# Nanobody variants against Buchnera PheA

The target was bifunctional chorismate mutase/prephenate dehydratase (pheA) from Buchnera aphidicola subsp. Baizongia pistaciae.

Target sequence: MTLKNALLAFRNAINILDKNLINLLAKRKQLSLNIAHTKVKNNYPVRDIEREQMLLKNLTILGEKHFLNKKYIESLFSIILEDSVLTQKKWIKKYNLNKYKLEKISFLGSFGSYSHLAAQKYAKKHSKILTDKIYKNFSDVITSVEQQQSTYAILPIENQSSGLIIEVYKLLQKTPLFIIGNIYIHANHCLLAKKYTPILKIQKIYSHIQPFKQCSKFISLFPNWKLSNTTSTSEAIQHVAKENDNTIAALGNESYGELNKLEVIAKNISNKRNNITQFIILAQKKTYITNKKTHLKTIILISKKNENCEKIIRNILHKNKITLLKLKYYVTSKVLLEKIFFIEIENIYCIKHILKQFTIEIKCIKILGCF

Starting nanobody (both chains numbered sequentially): QVQLVESGGGVVQPGRSLRLSCAASGFTFNDYSMGWYRQAPGKQRELVASIRKEGDSTDYAFSVKGRFTISRDNSKNTMYLQMNSLKPEDTAVYYCARGWSWSDEWWFDVWGQGTQVTVSS

Co-folded model of the target and the binder:
Amino acid sequence: MTLKNALLAFRNAINILDKNLINLLAKRKQLSLNIAHTKVKNNYPVRDIEREQMLLKNLTILGEKHFLNKKYIESLFSIILEDSVLTQKKWIKKYNLNKYKLEKISFLGSFGSYSHLAAQKYAKKHSKILTDKIYKNFSDVITSVEQQQSTYAILPIENQSSGLIIEVYKLLQKTPLFIIGNIYIHANHCLLAKKYTPILKIQKIYSHIQPFKQCSKFISLFPNWKLSNTTSTSEAIQHVAKENDNTIAALGNESYGELNKLEVIAKNISNKRNNITQFIILAQKKTYITNKKTHLKTIILISKKNENCEKIIRNILHKNKITLLKLKYYVTSKVLLEKIFFIEIENIYCIKHILKQFTIEIKCIKILGCF
Amino acid sequence: QVQLVESGGGVVQPGRSLRLSCAASGFTFNDYSMGWYRQAPGKQRELVASIRKEGDSTDYAFSVKGRFTISRDNSKNTMYLQMNSLKPEDTAVYYCARGWSWSDEWWFDVWGQGTQVTVSS
Repeated sequence: MTLKNALLAFRNAINILDKNLINLLAKRKQLSLNIAHTKVKNNYPVRDIEREQMLLKNLTILGEKHFLNKKYIESLFSIILEDSVLTQKKWIKKYNLNKYKLEKISFLGSFGSYSHLAAQKYAKKHSKILTDKIYKNFSDVITSVEQQQSTYAILPIENQSSGLIIEVYKLLQKTPLFIIGNIYIHANHCLLAKKYTPILKIQKIYSHIQPFKQCSKFISLFPNWKLSNTTSTSEAIQHVAKENDNTIAALGNESYGELNKLEVIAKNISNKRNNITQFIILAQKKTYITNKKTHLKTIILISKKNENCEKIIRNILHKNKITLLKLKYYVTSKVLLEKIFFIEIENIYCIKHILKQFTIEIKCIKILGCF
Repeated sequence: QVQLVESGGGVVQPGRSLRLSCAASGFTFNDYSMGWYRQAPGKQRELVASIRKEGDSTDYAFSVKGRFTISRDNSKNTMYLQMNSLKPEDTAVYYCARGWSWSDEWWFDVWGQGTQVTVSS
């Protein structure tokens, strides 16, 4: 029984270490991208053979100090260095294609927030270099793009646990901006602790009651941990960061943990992996509904005072064999039975005809975007 | 015009209770998450309690857990903070805030003027 538990704990600890190794490789890859940015700015070449050879020599010496085979370390870091060179070359190629645009992306949040992560993911997906602009409310985020102070805005529209972000939907009704894409962010809980904290040394975990519930399977792998509730995961992270104690850890967001100089001990530890926030990207540029080479969505806002609008919408879509991807609404007045519908449809070749038909039959329609 | 107005602050002895109110106007109260912050002299503003727009999820700072209760009445556009077993360290200006929450993040964009709570021995 005790031996069986010890073996299980060692196997679980190895699995956690493997996840941490992957995370460190990912962080190293991100630094390679930062180096590529610096190299482009100063016209330095990507490949520096003398630097690479010196790095390998130093790493084999360090590895032998920790009882790791020299050939093993050489092989491992040769693979890592070649990936780094390839990553930098790909990035510089994409940068040169976009070098005439110094563009800004606006969001509500802070460095390390989910909105910041979403902005970085959008930039990476589209091979863009974007300057972050942070605002304190959604209205200012949208205004910054309307006034051409920024090129893009990124805003949350829906979260699986919190539902619709109603203020954003209300702002979409009023703004002349277009939705040009979306980004999905998984809200991942991480185990966070002071630098050089071994997972087996941890005795006490701080977090809000919700992450404790959401990570219960992971926590059960370490039955000796004491759990202490906080009012937020941010408070838990700040508490652990403030204390000089290698026996405590927090459950919370990776980006906020890194901002507070904590190390990720374990990542992706939630019981379910589907706590997803959908972000939309707004811009002034029209994505006209004539791009027929890609399978795209069209997002339509419909406001209507009577109940037959949904039936009309469904009839038009059925007649034209258009797939309804999503239908959402919120009630603006219970007394007047007013609803605002947000409809996602599959984009088709006959979009212009369908938009005309919607305009004739419904009369209160706004095309929010096609992407 | 978006406004948050706090009331119910005052001077009380340790161990006594106060109830703070935050009256909201100029926006649809039911669409927002709400929070109470406090700031003691010479200290940073800190979150005391927060409540989601549905009222079914509440969060509390370590220092007030078990003593303070946050609630909201969406029909009256009002948020409350019931403060029991008050201690001298609870002395601060208390601020009402409006905002959003998703996942484990809280963001607040509109703040009240604050109400003073003083607990003197």

All structures and outcomes below were computational predictions, and none came from a laboratory measurement.

## Step 1: D59T

D59T, in CDR2, came out far behind the starting design in the prediction. The aspartate had only grazed target H208 and T231, yet with a neutral, branched threonine the binder could not be placed reliably. Those faint contacts did not explain so large a loss.

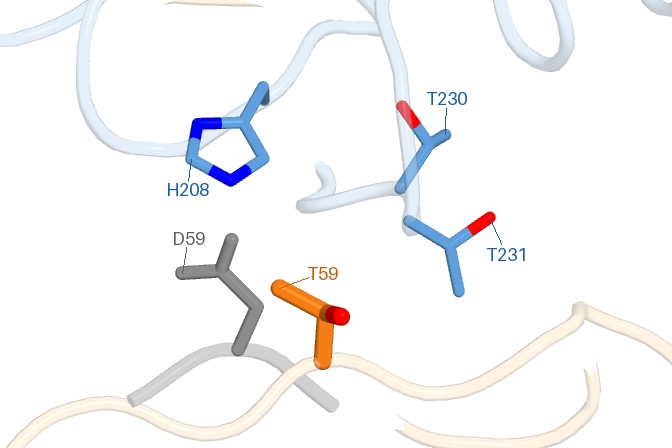
D59T near target H208, T230 and T231, with the old side chain gray, the new one orange and target residues blue. The close-ups each come from a single predicted structure, whose polar contacts are dashed; the description keeps to bonds found in a majority of the models.

## Step 2: W100F

The CDR3 replacement W100F was predicted to be probably harmful and was not kept. Tryptophan had lain against target L108, N137, F138 and E167 and hydrogen-bonded to E167. The smaller phenylalanine ring, which has no donor, retained only the packing against F138 and E167.

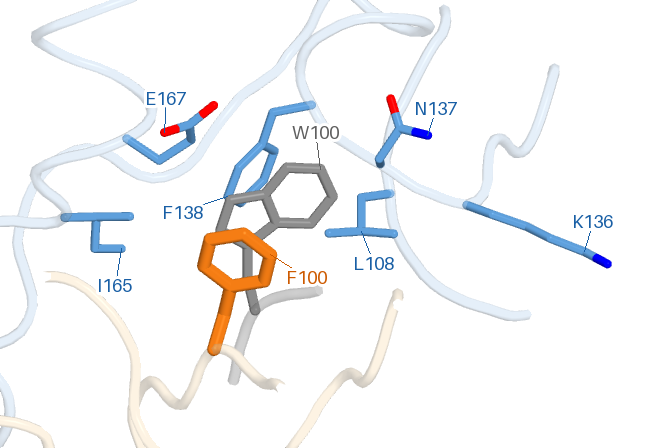
W100F beside target L108, N137, F138 and E167.

## Step 3: W100Y

W100Y was predicted to improve binding, and this variant became the working design. Tyrosine preserved the packing against target L108, N137, F138 and E167, although binder positions 100 and 32 both lost hydrogen bonds to E167. Since phenylalanine also lacked tryptophan's bond, tyrosine's advantage over it may have come from the added reach of its hydroxyl. Why it surpassed tryptophan was less clear, though binder S103 gained a backbone hydrogen bond to target S162.

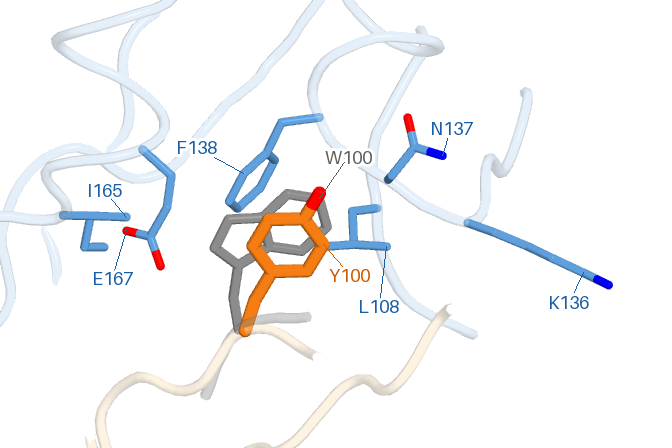
W100Y beside target L108, N137, F138 and E167.

## Step 4: S103L+W107Q

S103L+W107Q, both in CDR3, was predicted to be strongly deleterious and was dropped. Binder S103 had hydrogen-bonded to target S162 and N275, while W107 had covered target L108, G109, S110 and S113. The variant had no dependable docking arrangement. Crowding by leucine, loss of the broad indole surface, or both could have been responsible.

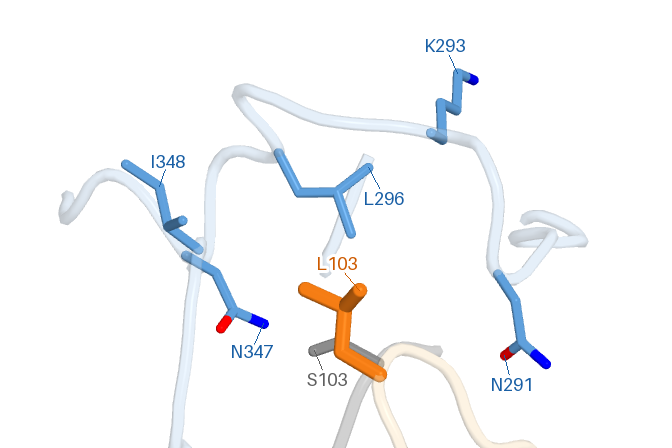
S103L, with the old binder overlaid on the new pose, near target N291, K293, L296, N347 and I348.

## Step 5: T28W

With T28W in CDR1, the binder was inferior by the score, so threonine stayed. It had made only marginal contact with target K170, whereas tryptophan rested against target S333 and K334. New hydrogen bonds appeared in CDR1 and CDR2, but binder S103 lost its bonds to target S162 and N275. The extra packing may have come at the expense of the fit of CDR3.

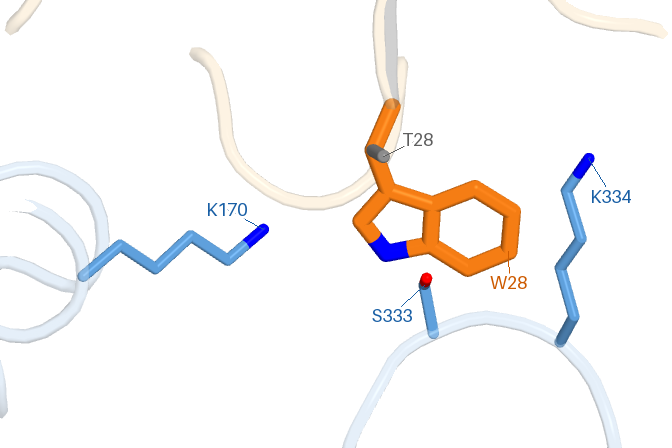
T28W, with the old binder overlaid on the new pose, near target K170, S333 and K334.

## Step 6: R52Y+S103A

R52Y+S103A, spanning CDR2 and CDR3, was predicted to impair binding severely and was discarded. Binder R52 had brushed target S162 and Q210, and the S103 side chain had bonded to target N275. No trustworthy pose remained after the change. The pair removed a positive charge and the serine hydroxyl while adding a bulky ring, and these effects could not be separated.

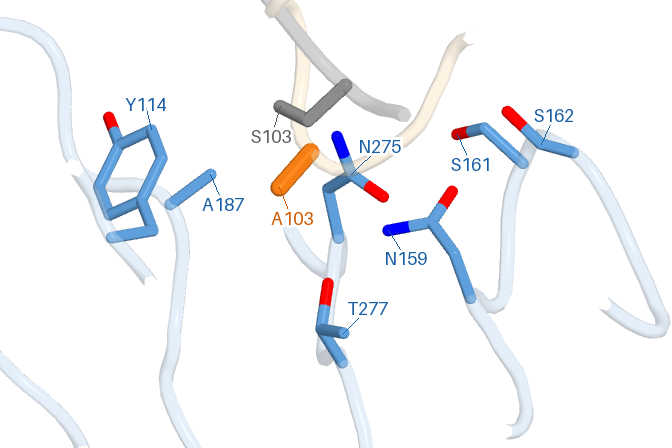
S103A among target N159, S161, S162 and N275.

## Step 7: S103G+W106Y

The CDR3 pair S103G+W106Y came out slightly ahead in the prediction, and both replacements entered the working design. Glycine kept the backbone hydrogen bond to target S162 but gave up the side-chain bond to N275, suggesting that the serine hydroxyl was dispensable here. The ring at binder position 106 moved from target H208 to Q210, and binder D104 lost contacts with target Y114 and H189. Neither replacement could be credited alone.

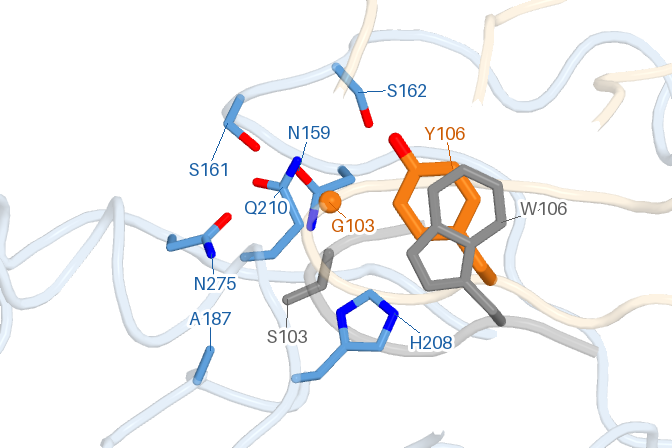
S103G+W106Y with target S162, H208, Q210 and N275.

## Step 8: R98Q+Y106W

R98Q+Y106W, also in CDR3, was far inferior by the score and was not adopted. Neither residue at binder position 98 touched the target consistently, and both rings at 106 leaned on target Q210, so direct contacts did not account for the drop. Arginine at the base of CDR3 can support the loop's shape, but no variant tested that role separately.

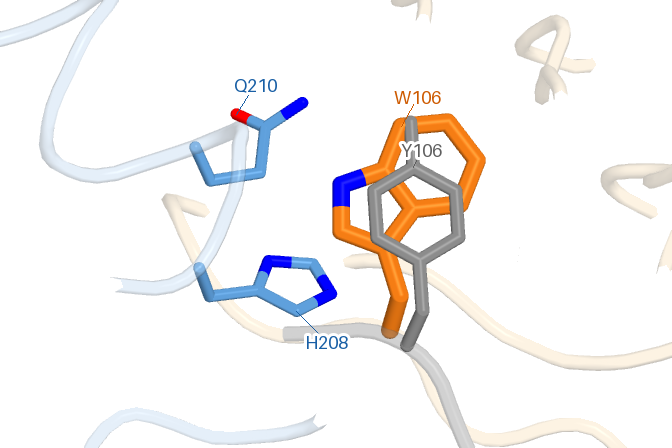
Y106W next to target H208 and Q210.

## Step 9: Y106W+D109Y

Combining the CDR3 replacements Y106W+D109Y was predicted to be very harmful, leaving the working design unchanged. Binder Y106 had contacted target Q210, and D109 had sat against target K136 and N137. The variant could not be positioned with confidence. A small acidic side chain plausibly suited that lysine and asparagine better than a large ring, although the tryptophan may have contributed too.

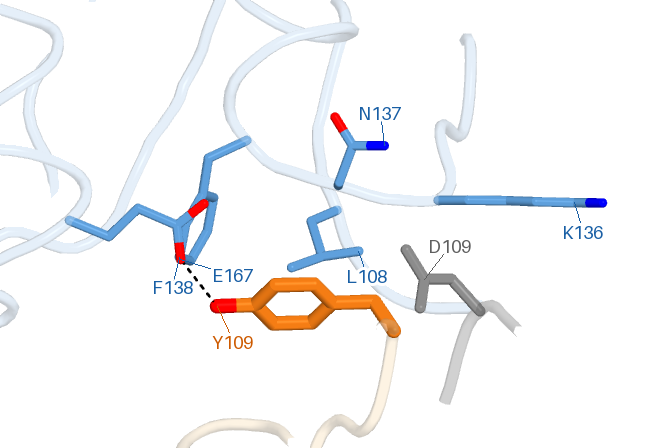
D109Y near target K136, N137 and F138.

## Step 10: K53T+W107D

K53T+W107D, in CDR2 and CDR3, came out behind in the prediction and was set aside. Binder K53 had scarcely reached target I166, whereas threonine settled against E167. Aspartate at 107 retained contact with target L108 but left G109, S110 and S113 uncovered, and binder D31 lost its salt bridge to target K170. Trading a broad ring for a short carboxylate may have outweighed any gain around target E167.

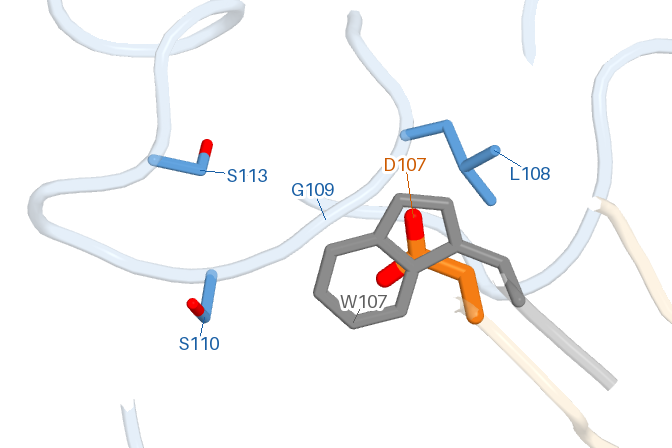
W107D against target L108, G109, S110 and S113.

## Step 11: N30D+K53S

N30D+K53S, in CDR1 and CDR2, was predicted to be highly beneficial, and both joined the working design. Binder N30 had lacked a stable contact, while D30 made a backbone hydrogen bond to target K170. Serine at 53 exchanged lysine's glancing contact with target I166 for packing and both backbone and side-chain hydrogen bonds to E167.

Nearby, binder S33 also bonded to target E167, and binder D31 switched its salt bridge from target K170 to K174. A small donor beside the glutamate and more negative charge near the lysines may together have let the loops sit closer to this helix.

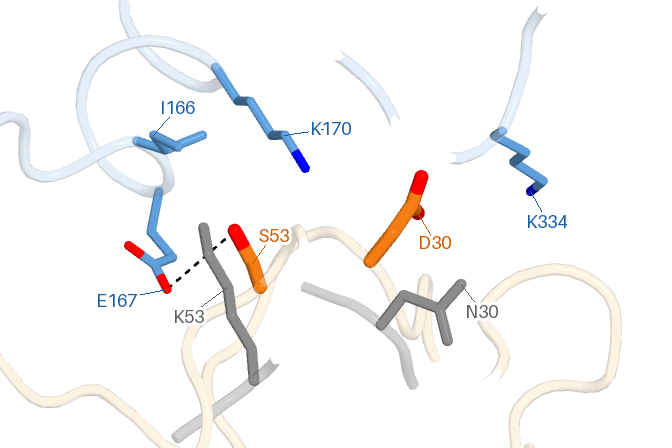
N30D+K53S with target I166, E167, K170 and K334.

## Step 12: S33H+Y100L

S33H+Y100L, in CDR1 and CDR3, fell far behind in the prediction and was rejected. Binder S33 had bonded to target E167 through backbone and side chain. Y100 had spanned target L108, N137, F138 and E167 and bonded to the F138 backbone. The variant yielded no reliable pose, perhaps because histidine crowded the glutamate or because leucine lacked tyrosine's ring and hydroxyl.

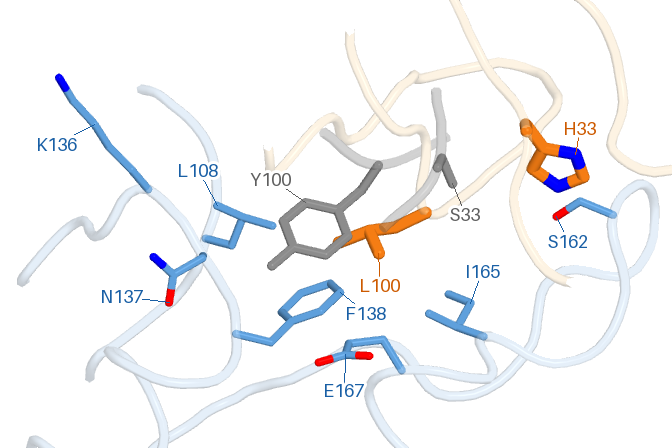
S33H+Y100L among target L108, N137, F138 and E167.

## Step 13: E105I+Y106N

The adjacent CDR3 replacements E105I+Y106N were predicted to impair binding greatly and were not retained. Binder E105 had rested on target Y114, and Y106 had packed against target H208 and Q210, hydrogen-bonding to the latter. In a shifted pose, isoleucine met target L108 and P156, while asparagine bonded to H208 and T231. Binder S53, E54 and D56 lost contacts along the target's I166–K170 helix, which may have cost more than the new ones supplied.

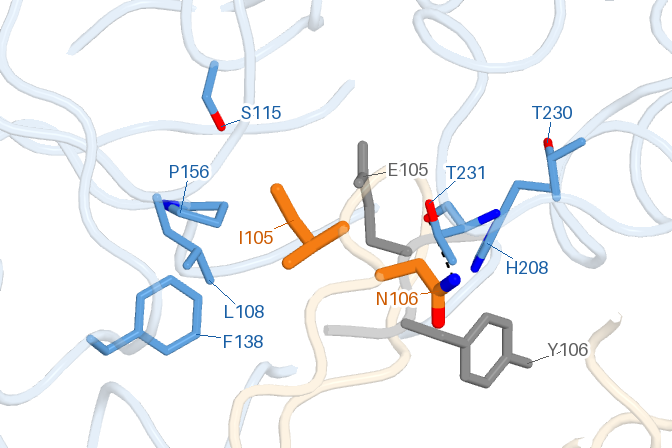
E105I+Y106N with target L108, P156, H208 and T231.

## Step 14: D31Q+S53Y

D31Q+S53Y, in CDR1 and CDR2, was predicted to be strongly deleterious, so the working design stood. Glutamine touched target K170 but could not reproduce aspartate's salt bridge to K174. Tyrosine lay against target I166 without serine's bonds to E167, and binder S33 also lost a bond to that glutamate. Lost charge, added bulk, or both probably disrupted this polar network.

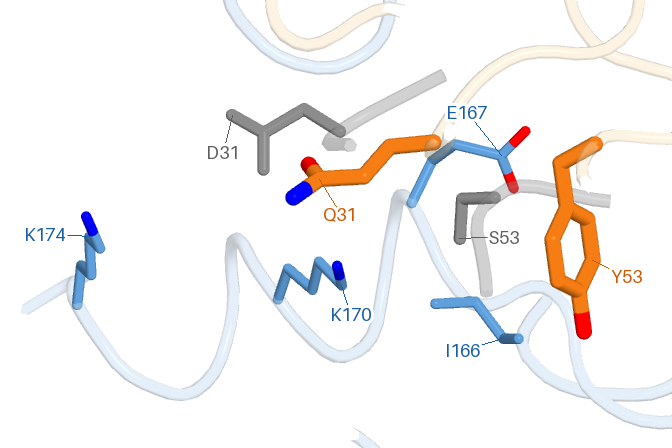
D31Q+S53Y beside target I166, E167, K170 and K174.

## The resulting design and what the target favored

The best design came from step 11. It carried N30D+K53S+W100Y+S103G+W106Y and finished far ahead of the start, with a confidently predicted interface.

Final sequence: QVQLVESGGGVVQPGRSLRLSCAASGFTFDDYSMGWYRQAPGKQRELVASIRSEGDSTDYAFSVKGRFTISRDNSKNTMYLQMNSLKPEDTAVYYCARGYSWGDEYWFDVWGQGTQVTVSS

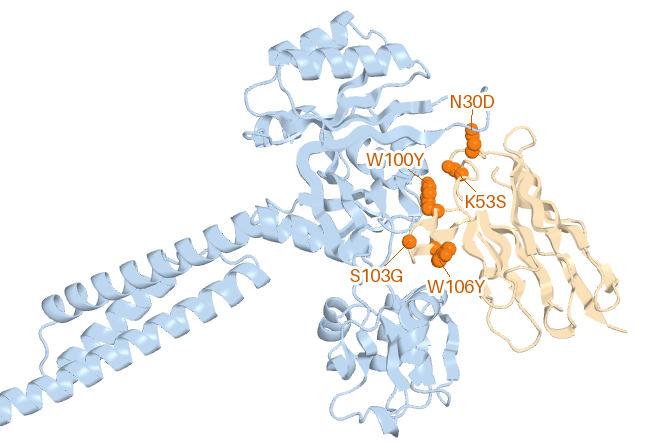
The final complex, with the target pale blue, the binder pale orange and side chains that differ from the start as orange spheres.

The predictions favored aromatic coverage from CDR3. The clearest case was tyrosine at 100, against target L108, N137 and F138. Binder W107 covered target L108–S110 and S113, Y106 met target H208 and Q210, and the unvaried W102 lay against target F138, P156 and I165.

Along the target helix bearing E167, K170 and K174, the predictions favored small polar binder residues: serines at 33 and 53 for the glutamate, and aspartates at 30 and 31 for the lysines. They also favored glycine or serine at binder position 103 and retention of R52, D59, R98, E105 and D109, although most of this evidence came from paired replacements.

The changes to avoid, by these predictions, were D59T, bulky side chains at binder positions 28, 33, 53 or 103, and loss of the rings at 100, 106 or 107. New local contacts often failed to pay off when another loop lost its hold.